The target was an HTH asnC-type domain-containing protein from Actinomycetes: MVALDETDRAILEELRQDARASMTAIADAVHISRAGAHARIKRLTDTGVITGYTVRTDPVLLGHHASAYVTLAIEQATWQAVSERLRSIPEIEHMALVGGDFDVILLVRANDARDLRRIVLEDIQAIPSIRSTRTTLIFEDYPRN

The starting antibody Fv, with its heavy chain (HC) and light chain (LC) each numbered sequentially, was: VH: QVQLQESGPGLVKPSETLSLTCTVSGFSVSNNVWHWVRQAPGKGLEWLGVIFPDGSADYNTPFTSRLTISVDTSKNQFSLKLSSVTAADTAVYYCARWYLMSLDHWGQGTLVTVSS VL: EIVLTQSPDFQSVTPKEKVTITCRASQSLGKRLHWYQQKPDQSPKLLIKHISTLESGIPSRFSGSGSGTDFTLTINSLEAEDAATYYCQQTYYSDLTFGQGTKLEIK

This is the structural model for those sequences.
């Protein structure tokens, strides 16, 4: 079990604000030695608390002019096979197994509405274990950090 | 095993309608995504269009006014009609299945010549 | 329309050589770039999907790489049966498009 102390949490917050921060800057900000910061970041990475680093982007400036939440109903006991196929679809930005009226919700971003429709009909609905889909267009995003 | 076979007239007169059928065996036409692709002699591959499981179709932009793709579930077939043909429409026509994000099965192709 | 430009158009190759074919796209494709092989008088056959994933039954001497607009099909240690025309295809933008093809012949 991974136990996080206040210094670990402060390091994680510094990296959330600026993942390119130098080891010196992180160590100074949390009031420990550079060696201490390095050891903690290594442990956080090795134990899986830090899973990776990425950039934030604007989907419209990337050319994604049609986005949607797509909800799926799937056959029982098929999630592993379905999720494997869904992970290979590049336009799926996020997916989650959910409770309620549907089994899965996807965030899909496409170049335009024509491409979004094609992705849903060709790549998602054609997966053998999917019983139904519902597509809800996103008119505007309001991301949080 | 999925098998696709194109059929139709090999010769069509200019200004008439080219009509082709793809017969599907080993799998149901109504639960799959089907494409038409053509290849003029000595030239490359050109995508024509797709028909989806819901019966709707989408066409390559230059063909939207001339091309119709449809399904006949009773015969397990899907079809292509291209109106107002010219010599530029002379090609080998392929039907193909879209599965797992690519065209994984293709028919043998059928040559259609447009000539008076 | 997305134009895919392959290079070279034609290449005469000796068996066992390494062969490289390139495909350049007019716009970024994400991962939606695929490779097909068409032997003389045959239908196209899917080789590689999504840049680098080998289709089942395709020999491991074939590989794909690239990103963005620049993509490469590689044949390590060419065999005589690999004499064919090779096409890249993009499925990122509608209308779907193919490259013009690269013909490989055996010396």
């Amino acid at each position: 079990m991974v136990a996080l102390d206040e210094t670990d949490r402060a390091i994680l917050e510094e990296l959330r604000q600026d993942a390119r921060a130098s080891m010196t800057a992180i160590a100074d900000a949390v009031h420990i030695s550079r060696a201490g910061a390095h050891a903690r970041i290594k442990r956080l990475t090795d134990t899986g608390v830090i899973t990776g680093y990425t950039v934030r982007t604007d989907p419209v400036l990337l050319g994604h002019h049609a986005s949607a939440y797509v909800t799926l109903a799937i056959e029982q006991a098929t999630w592993q096979a379905v999720s494997e196929r869904l992970r290979s679809i590049p336009e799926i930005e996020h997916m989650a197994l959910v409770g309620g009226d549907f089994d899965v919700i996807l965030l899909v971003r496409a170049n335009d509405a024509r491409d979004l429709r094609r992705i849903v009909l060709e790549d998602i609905q054609a997966i053998p274990s999917i019983r139904s889909t519902r597509t809800t267009l996103i008119f505007e995003d309001y991301p949080r950090n | 095993q999925v098998q696709l076979q194109e059929s139709g007239p090999g010769l069509v007169k200019p200004s008439e309608t080219l009509s082709l059928t793809c017969t599907v065996s080993g799998f149901s036409v109504s639960n799959n995504v089907w494409h038409w692709v053509r290849q003029a002699p000595g030239k490359g591959l050109e995508w024509l269009g797709v028909i989806f499981p819901d019966g709707s179709a989408d066409y390559n932009t230059p063909f939207t006014s001339r091309l119709t793709i449809s399904v006949d579930t009773s015969k397990n077939q899907f079809s292509l009609k291209l109106s107002s043909v010219t010599a530029a429409d002379t090609a080998v026509y392929y039907c193909a299945r879209w599965y797992l994000m690519s065209l994984d099965h293709w028919g043998q192709g059928t040559l259609v010549t447009v000539s008076s | 329309e997305i134009v895919l430009t392959q290079s070279p158009d034609f290449q005469s190759v000796t068996p066992k050589e390494k062969v490289t074919i390139t495909c350049r796209a007019s716009q970024s494709l994400g991962k939606r770039l695929h490779w097909y092989q068409q032997k003389p008088d045959q239908s196209p056959k899917l080789l590689i999907k999504h840049i680098s994933t080998l289709e089942s039954g395709i020999p491991s001497r074939f590989s794909g790489s690239g990103s963005g607009t620049d993509f490469t099909l590689t044949i390590n240690s060419l065999e005589a049966e690999d004499a064919a025309t090779y096409y890249c295809q993009q499925t990122y933008y509608s209308d779907l498009t193919f490259g013009q093809g690269t013909k490989l012949e055996i010396k």

All structures and changes in binding described here were computed, not measured.

With LC R32Y, predicted binding deteriorated sharply relative to the starting design, which stayed the reference. LC Arg32, in CDR-L1, had formed salt bridges with target Glu91 and Asp123, despite lying near the like charge of target Arg118. The tyrosine variant could not be placed reliably on the target. A neutral ring cannot pair with those carboxylates as arginine does, and that loss probably outweighed any relief of repulsion.

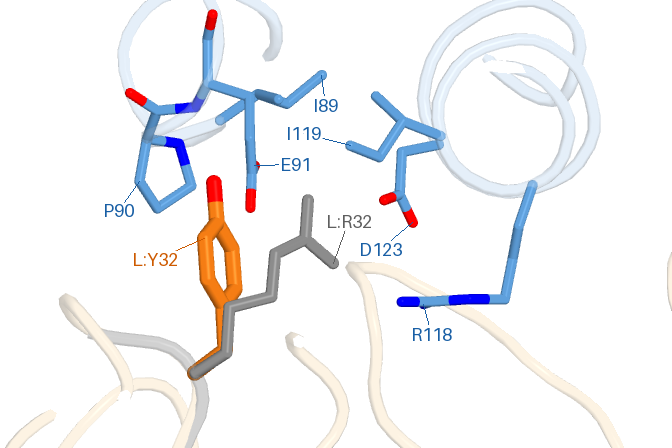
LC R32Y laid onto the reference pose, with the old side chain in gray, the new one in orange and target residues, including Glu91, Arg118 and Asp123, in blue. The close-ups each come from a single predicted structure, whose polar contacts are dashed; the discussion ignores those that don't recur across predictions.

The modelled interface after LC Y92V was much less stable. In CDR-L3, LC Tyr92 had packed against target Asn111 and hydrogen-bonded to it through both backbone and side chain. No convincing pose emerged with valine, which is short, branched and probably unable to replace either the ring's surface or its hydroxyl.

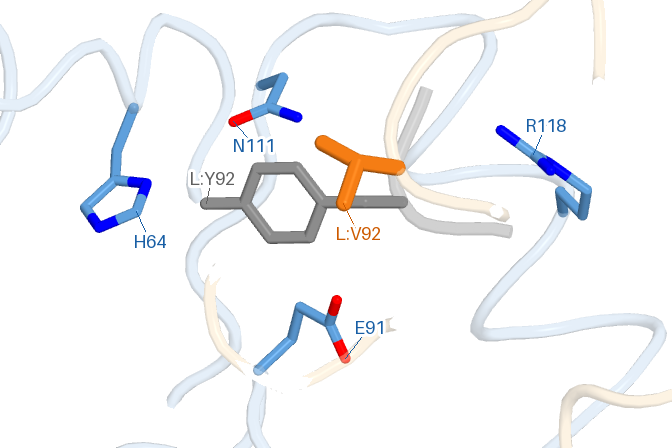
LC Y92V, with target His64, Glu91, Asn111 and Arg118.

For predicted binding, HC D54Y together with LC S94Y was strongly detrimental. HC Asp54, in CDR-H2, had only grazed target Arg117 and Leu121. LC Ser94, in CDR-L3, had rested against target Arg114 and hydrogen-bonded to target Asp115 and Arg118. The variant's position on the target was uncertain. A bulky ring in the serine's polar niche seemed the likelier problem, although neither edit was tested alone.

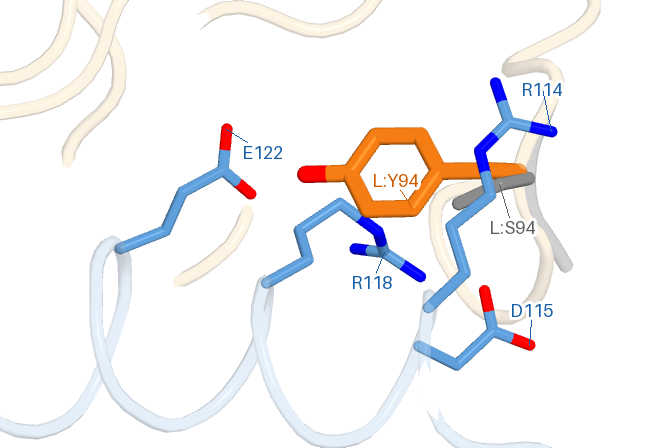
LC S94Y laid onto the reference pose, with target Arg114, Asp115, Arg118 and Glu122.

HC W98Y greatly stabilized the predicted complex, and this variant became the reference. In CDR-H3, HC Trp98 had lain against target Glu122 and hydrogen-bonded to target Asp123. Tyrosine kept a hydrogen bond to that aspartate and packed against both acids. Elsewhere, HC Asp54 settled against target Leu121, and LC Arg32 against target Glu91. The smaller ring may have let the surfaces close up while still supplying a donor.

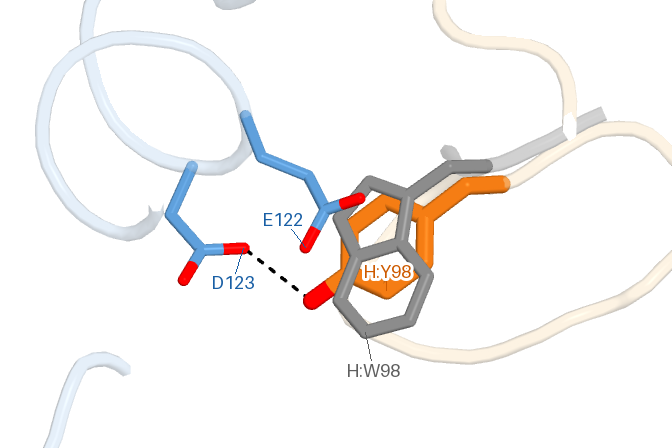
HC W98Y, with target Glu122 and Asp123.

With HC Y98F, computed binding fell far below that of the new reference. HC Tyr98 had combined packing against target Glu122 and Asp123 with a hydrogen bond to the latter, whereas phenylalanine gave no dependable pose. Since the edit removed only the hydroxyl, and tryptophan had also offered a donor, an aromatic ring alone appeared insufficient beside these acids.

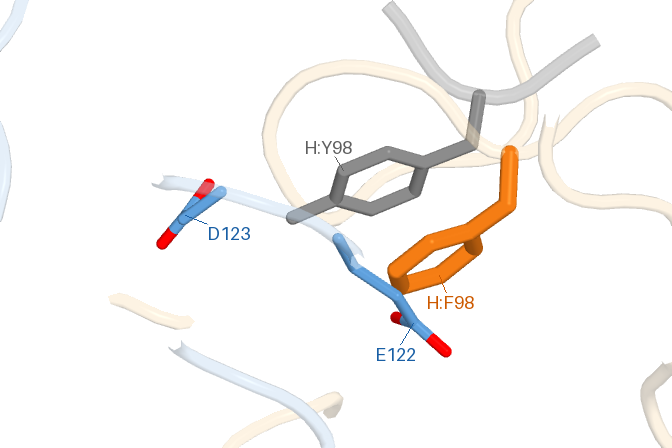
HC Y98F, with target Glu122 and Asp123.

After HC S56E and LC T91N, the interface was expected to be much less stable. HC Ser56, in CDR-H2, had hydrogen-bonded to target Arg117, and LC Thr91, in CDR-L3, had made a backbone hydrogen bond with target Arg118. Glutamate near an arginine looks attractive, but the variant had no well-defined binding mode. Either edit could have disturbed the local fit.

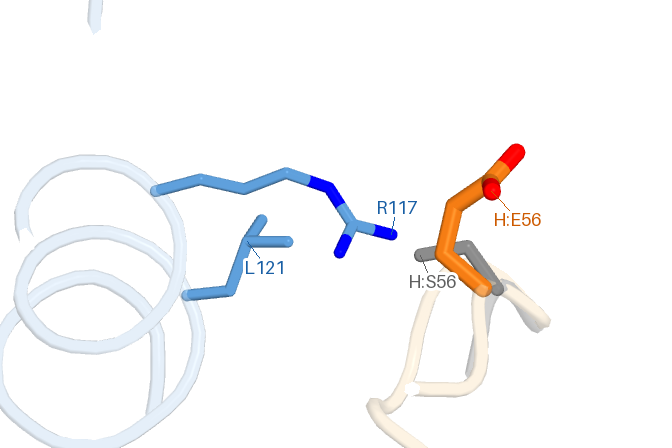
HC S56E laid onto the reference pose, with target Arg117 and Leu121.

HC Y99D was about neutral for predicted binding and was not kept. HC Tyr99, in CDR-H3, had scarcely reached target Arg85, whereas aspartate formed a salt bridge with it. The charges were complementary, but the cost of taking water away from them may have offset the attraction.

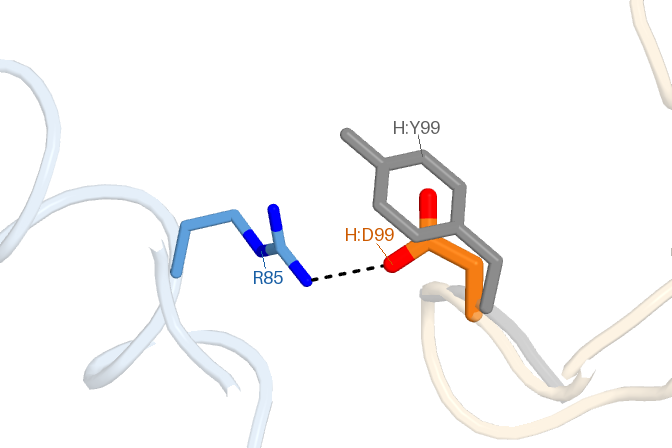
HC Y99D, with target Arg85.

LC G30E left the stability of the modelled complex essentially unchanged, so the reference stood. LC Gly30, in CDR-L1, had made no persistent contact, while glutamate lay against target Pro90. LC Tyr92 also gained packing with target Glu91, but HC Met101 lost its packing with target Asp123, so the gains and the loss may have cancelled.

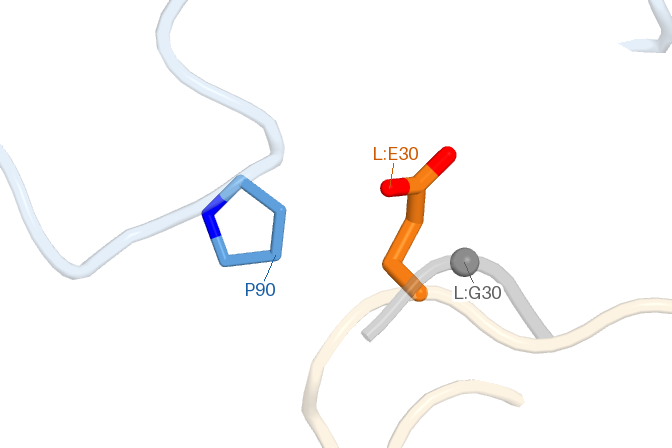
LC G30E, with target Pro90.

With HC D54N and HC L100F, predicted binding stayed about level with the reference, and the pair was not adopted. HC Asn54 leaned on target Leu121 as aspartate had, and HC Phe100, in CDR-H3, took over leucine's packing against target Arg85. Both edits preserved existing contacts without adding a partner.

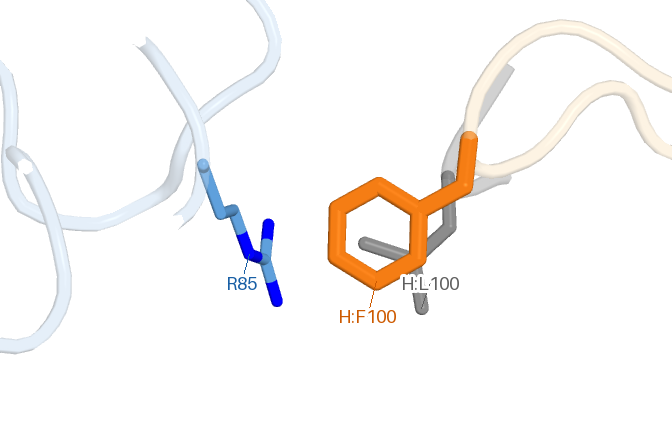
HC L100F, with target Arg85.

The interface after HC D54N with HC Y99D was predicted to be more stable, and both edits entered the reference. HC Asn54 kept the contact with target Leu121, while HC Asp99 turned a glancing contact with target Arg85 into a salt bridge. HC Ala57 gained a backbone hydrogen bond with target Arg117, and HC Tyr98 a hydrogen bond to target Glu122, although HC Met101 no longer packed against target Asp123.

HC Y99D had been neutral alone, as had HC D54N alongside HC L100F, so the credit went to the combination. Perhaps it helped to remove a charge beside a leucine while adding one opposite an arginine, leaving the net charge unchanged.

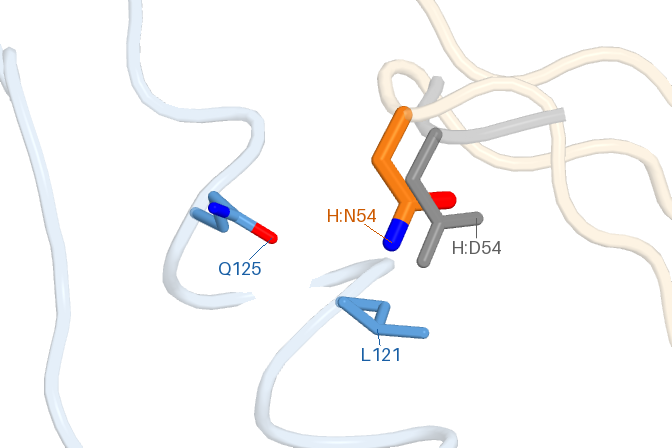
HC D54N, with target Leu121 and Gln125.

For computed binding, LC L96I was roughly neutral, and leucine was retained. In CDR-L3, LC Leu96 had only brushed target Arg118, whereas isoleucine packed against it. This modest change in nonpolar shape apparently added little around an arginine already held by hydrogen bonds.

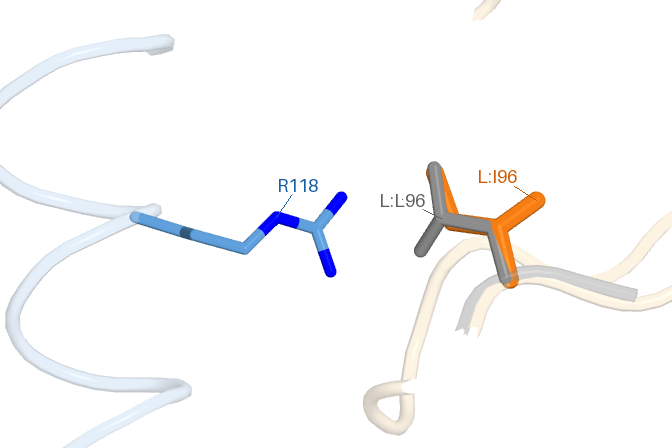
LC L96I, with target Arg118.

HC S56W with LC S94R severely destabilized the predicted complex. The edits replaced the serine hydrogen-bonded to target Arg117 and the one bonded to target Asp115 and Arg118, and no trustworthy pose remained. Both replacements were much larger, and LC Arg94 would also bring positive charge near target Arg114 and Arg118. Crowding or repulsion was plausible, but the edits' effects could not be separated.

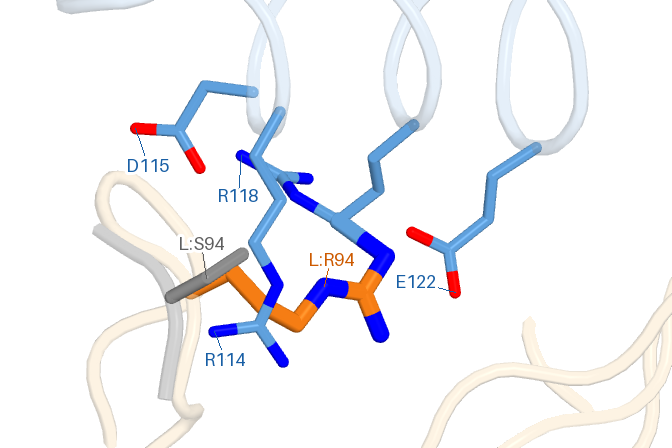
LC S94R, with target Arg114, Asp115, Arg118 and Glu122.

When LC G30E was made on the reference now carrying HC Asn54 and HC Asp99, predicted binding improved, and the edit was carried forward. Glutamate again met target Pro90, where glycine had offered no lasting contact. LC Arg32 now also packed against that proline, and LC Tyr92 against target Glu91. In exchange, LC Tyr92 lost its side-chain hydrogen bond to target Asn111, and HC Pro53 lost its packing with target Ala126. Closer packing around the target's Pro90 loop may have helped, though the contacts did not fully explain why the same edit had been neutral earlier.

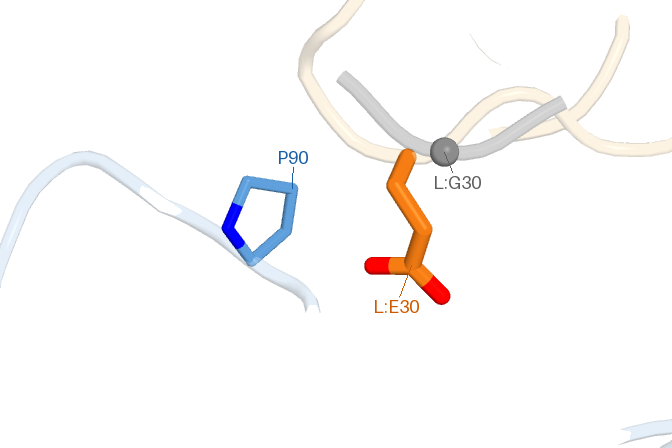
LC G30E, with target Pro90.

After LC T91A, the modelled interface was far less stable, and threonine was kept. LC Thr91 had made a backbone hydrogen bond with target Arg118, and the alanine variant could not be positioned with confidence. Alanine retains the backbone, so that contact alone did not explain the loss. The threonine side chain may have supported the shape of CDR-L3.

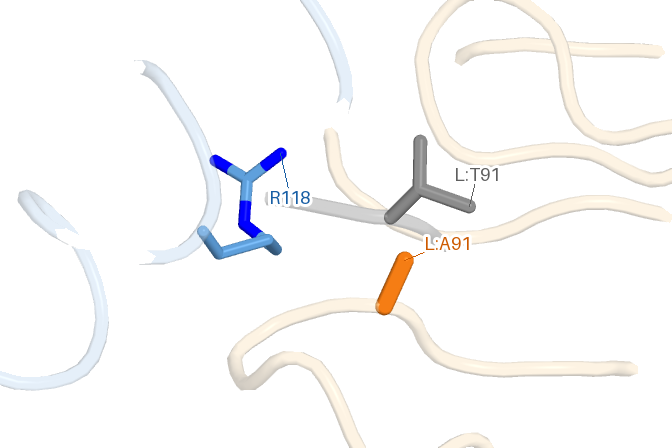
LC T91A, with target Arg118.

The best design overall carried HC D54N, HC W98Y, HC Y99D and LC G30E. It had a confidently modelled interface and was predicted to bind far better than the start: VH: QVQLQESGPGLVKPSETLSLTCTVSGFSVSNNVWHWVRQAPGKGLEWLGVIFPNGSADYNTPFTSRLTISVDTSKNQFSLKLSSVTAADTAVYYCARYDLMSLDHWGQGTLVTVSS VL: EIVLTQSPDFQSVTPKEKVTITCRASQSLEKRLHWYQQKPDQSPKLLIKHISTLESGIPSRFSGSGSGTDFTLTINSLEAEDAATYYCQQTYYSDLTFGQGTKLEIK

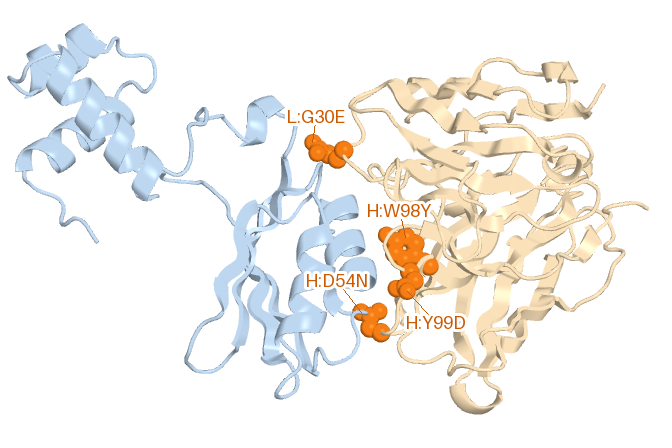
The whole final complex, with the target in pale blue, the binder in pale orange and side chains that differ from the start as orange spheres.

Taken together, the predictions favored a binder that met the target's acidic Glu91, Glu122 and Asp123 with positive charge and hydrogen-bond donors, above all arginine at LC 32 and tyrosine at HC 98. Along the target's Asn111 to Arg118 stretch, they favored threonine at LC 91, tyrosine at LC 92 and, on the evidence of paired edits only, small polar serines at LC 94 and HC 56. HC Phe52 packing along that helix, HC His35 bonding to target Glu122, and HC Asp58 and LC Asp95 pairing with target Arg114 also supported the modelled interface, but were never varied.

Further predicted gains depended on context: a neutral amide at HC 54 together with an acid at HC 99, and then glutamate at LC 30. HC 100 and LC 96 appeared to tolerate the other hydrophobic side chains tried. The predictions disfavored losing the donor at HC 98 or the charge at LC 32, trimming LC 91 or LC 92, and probably putting larger residues in place of the hydrogen-bonding serines.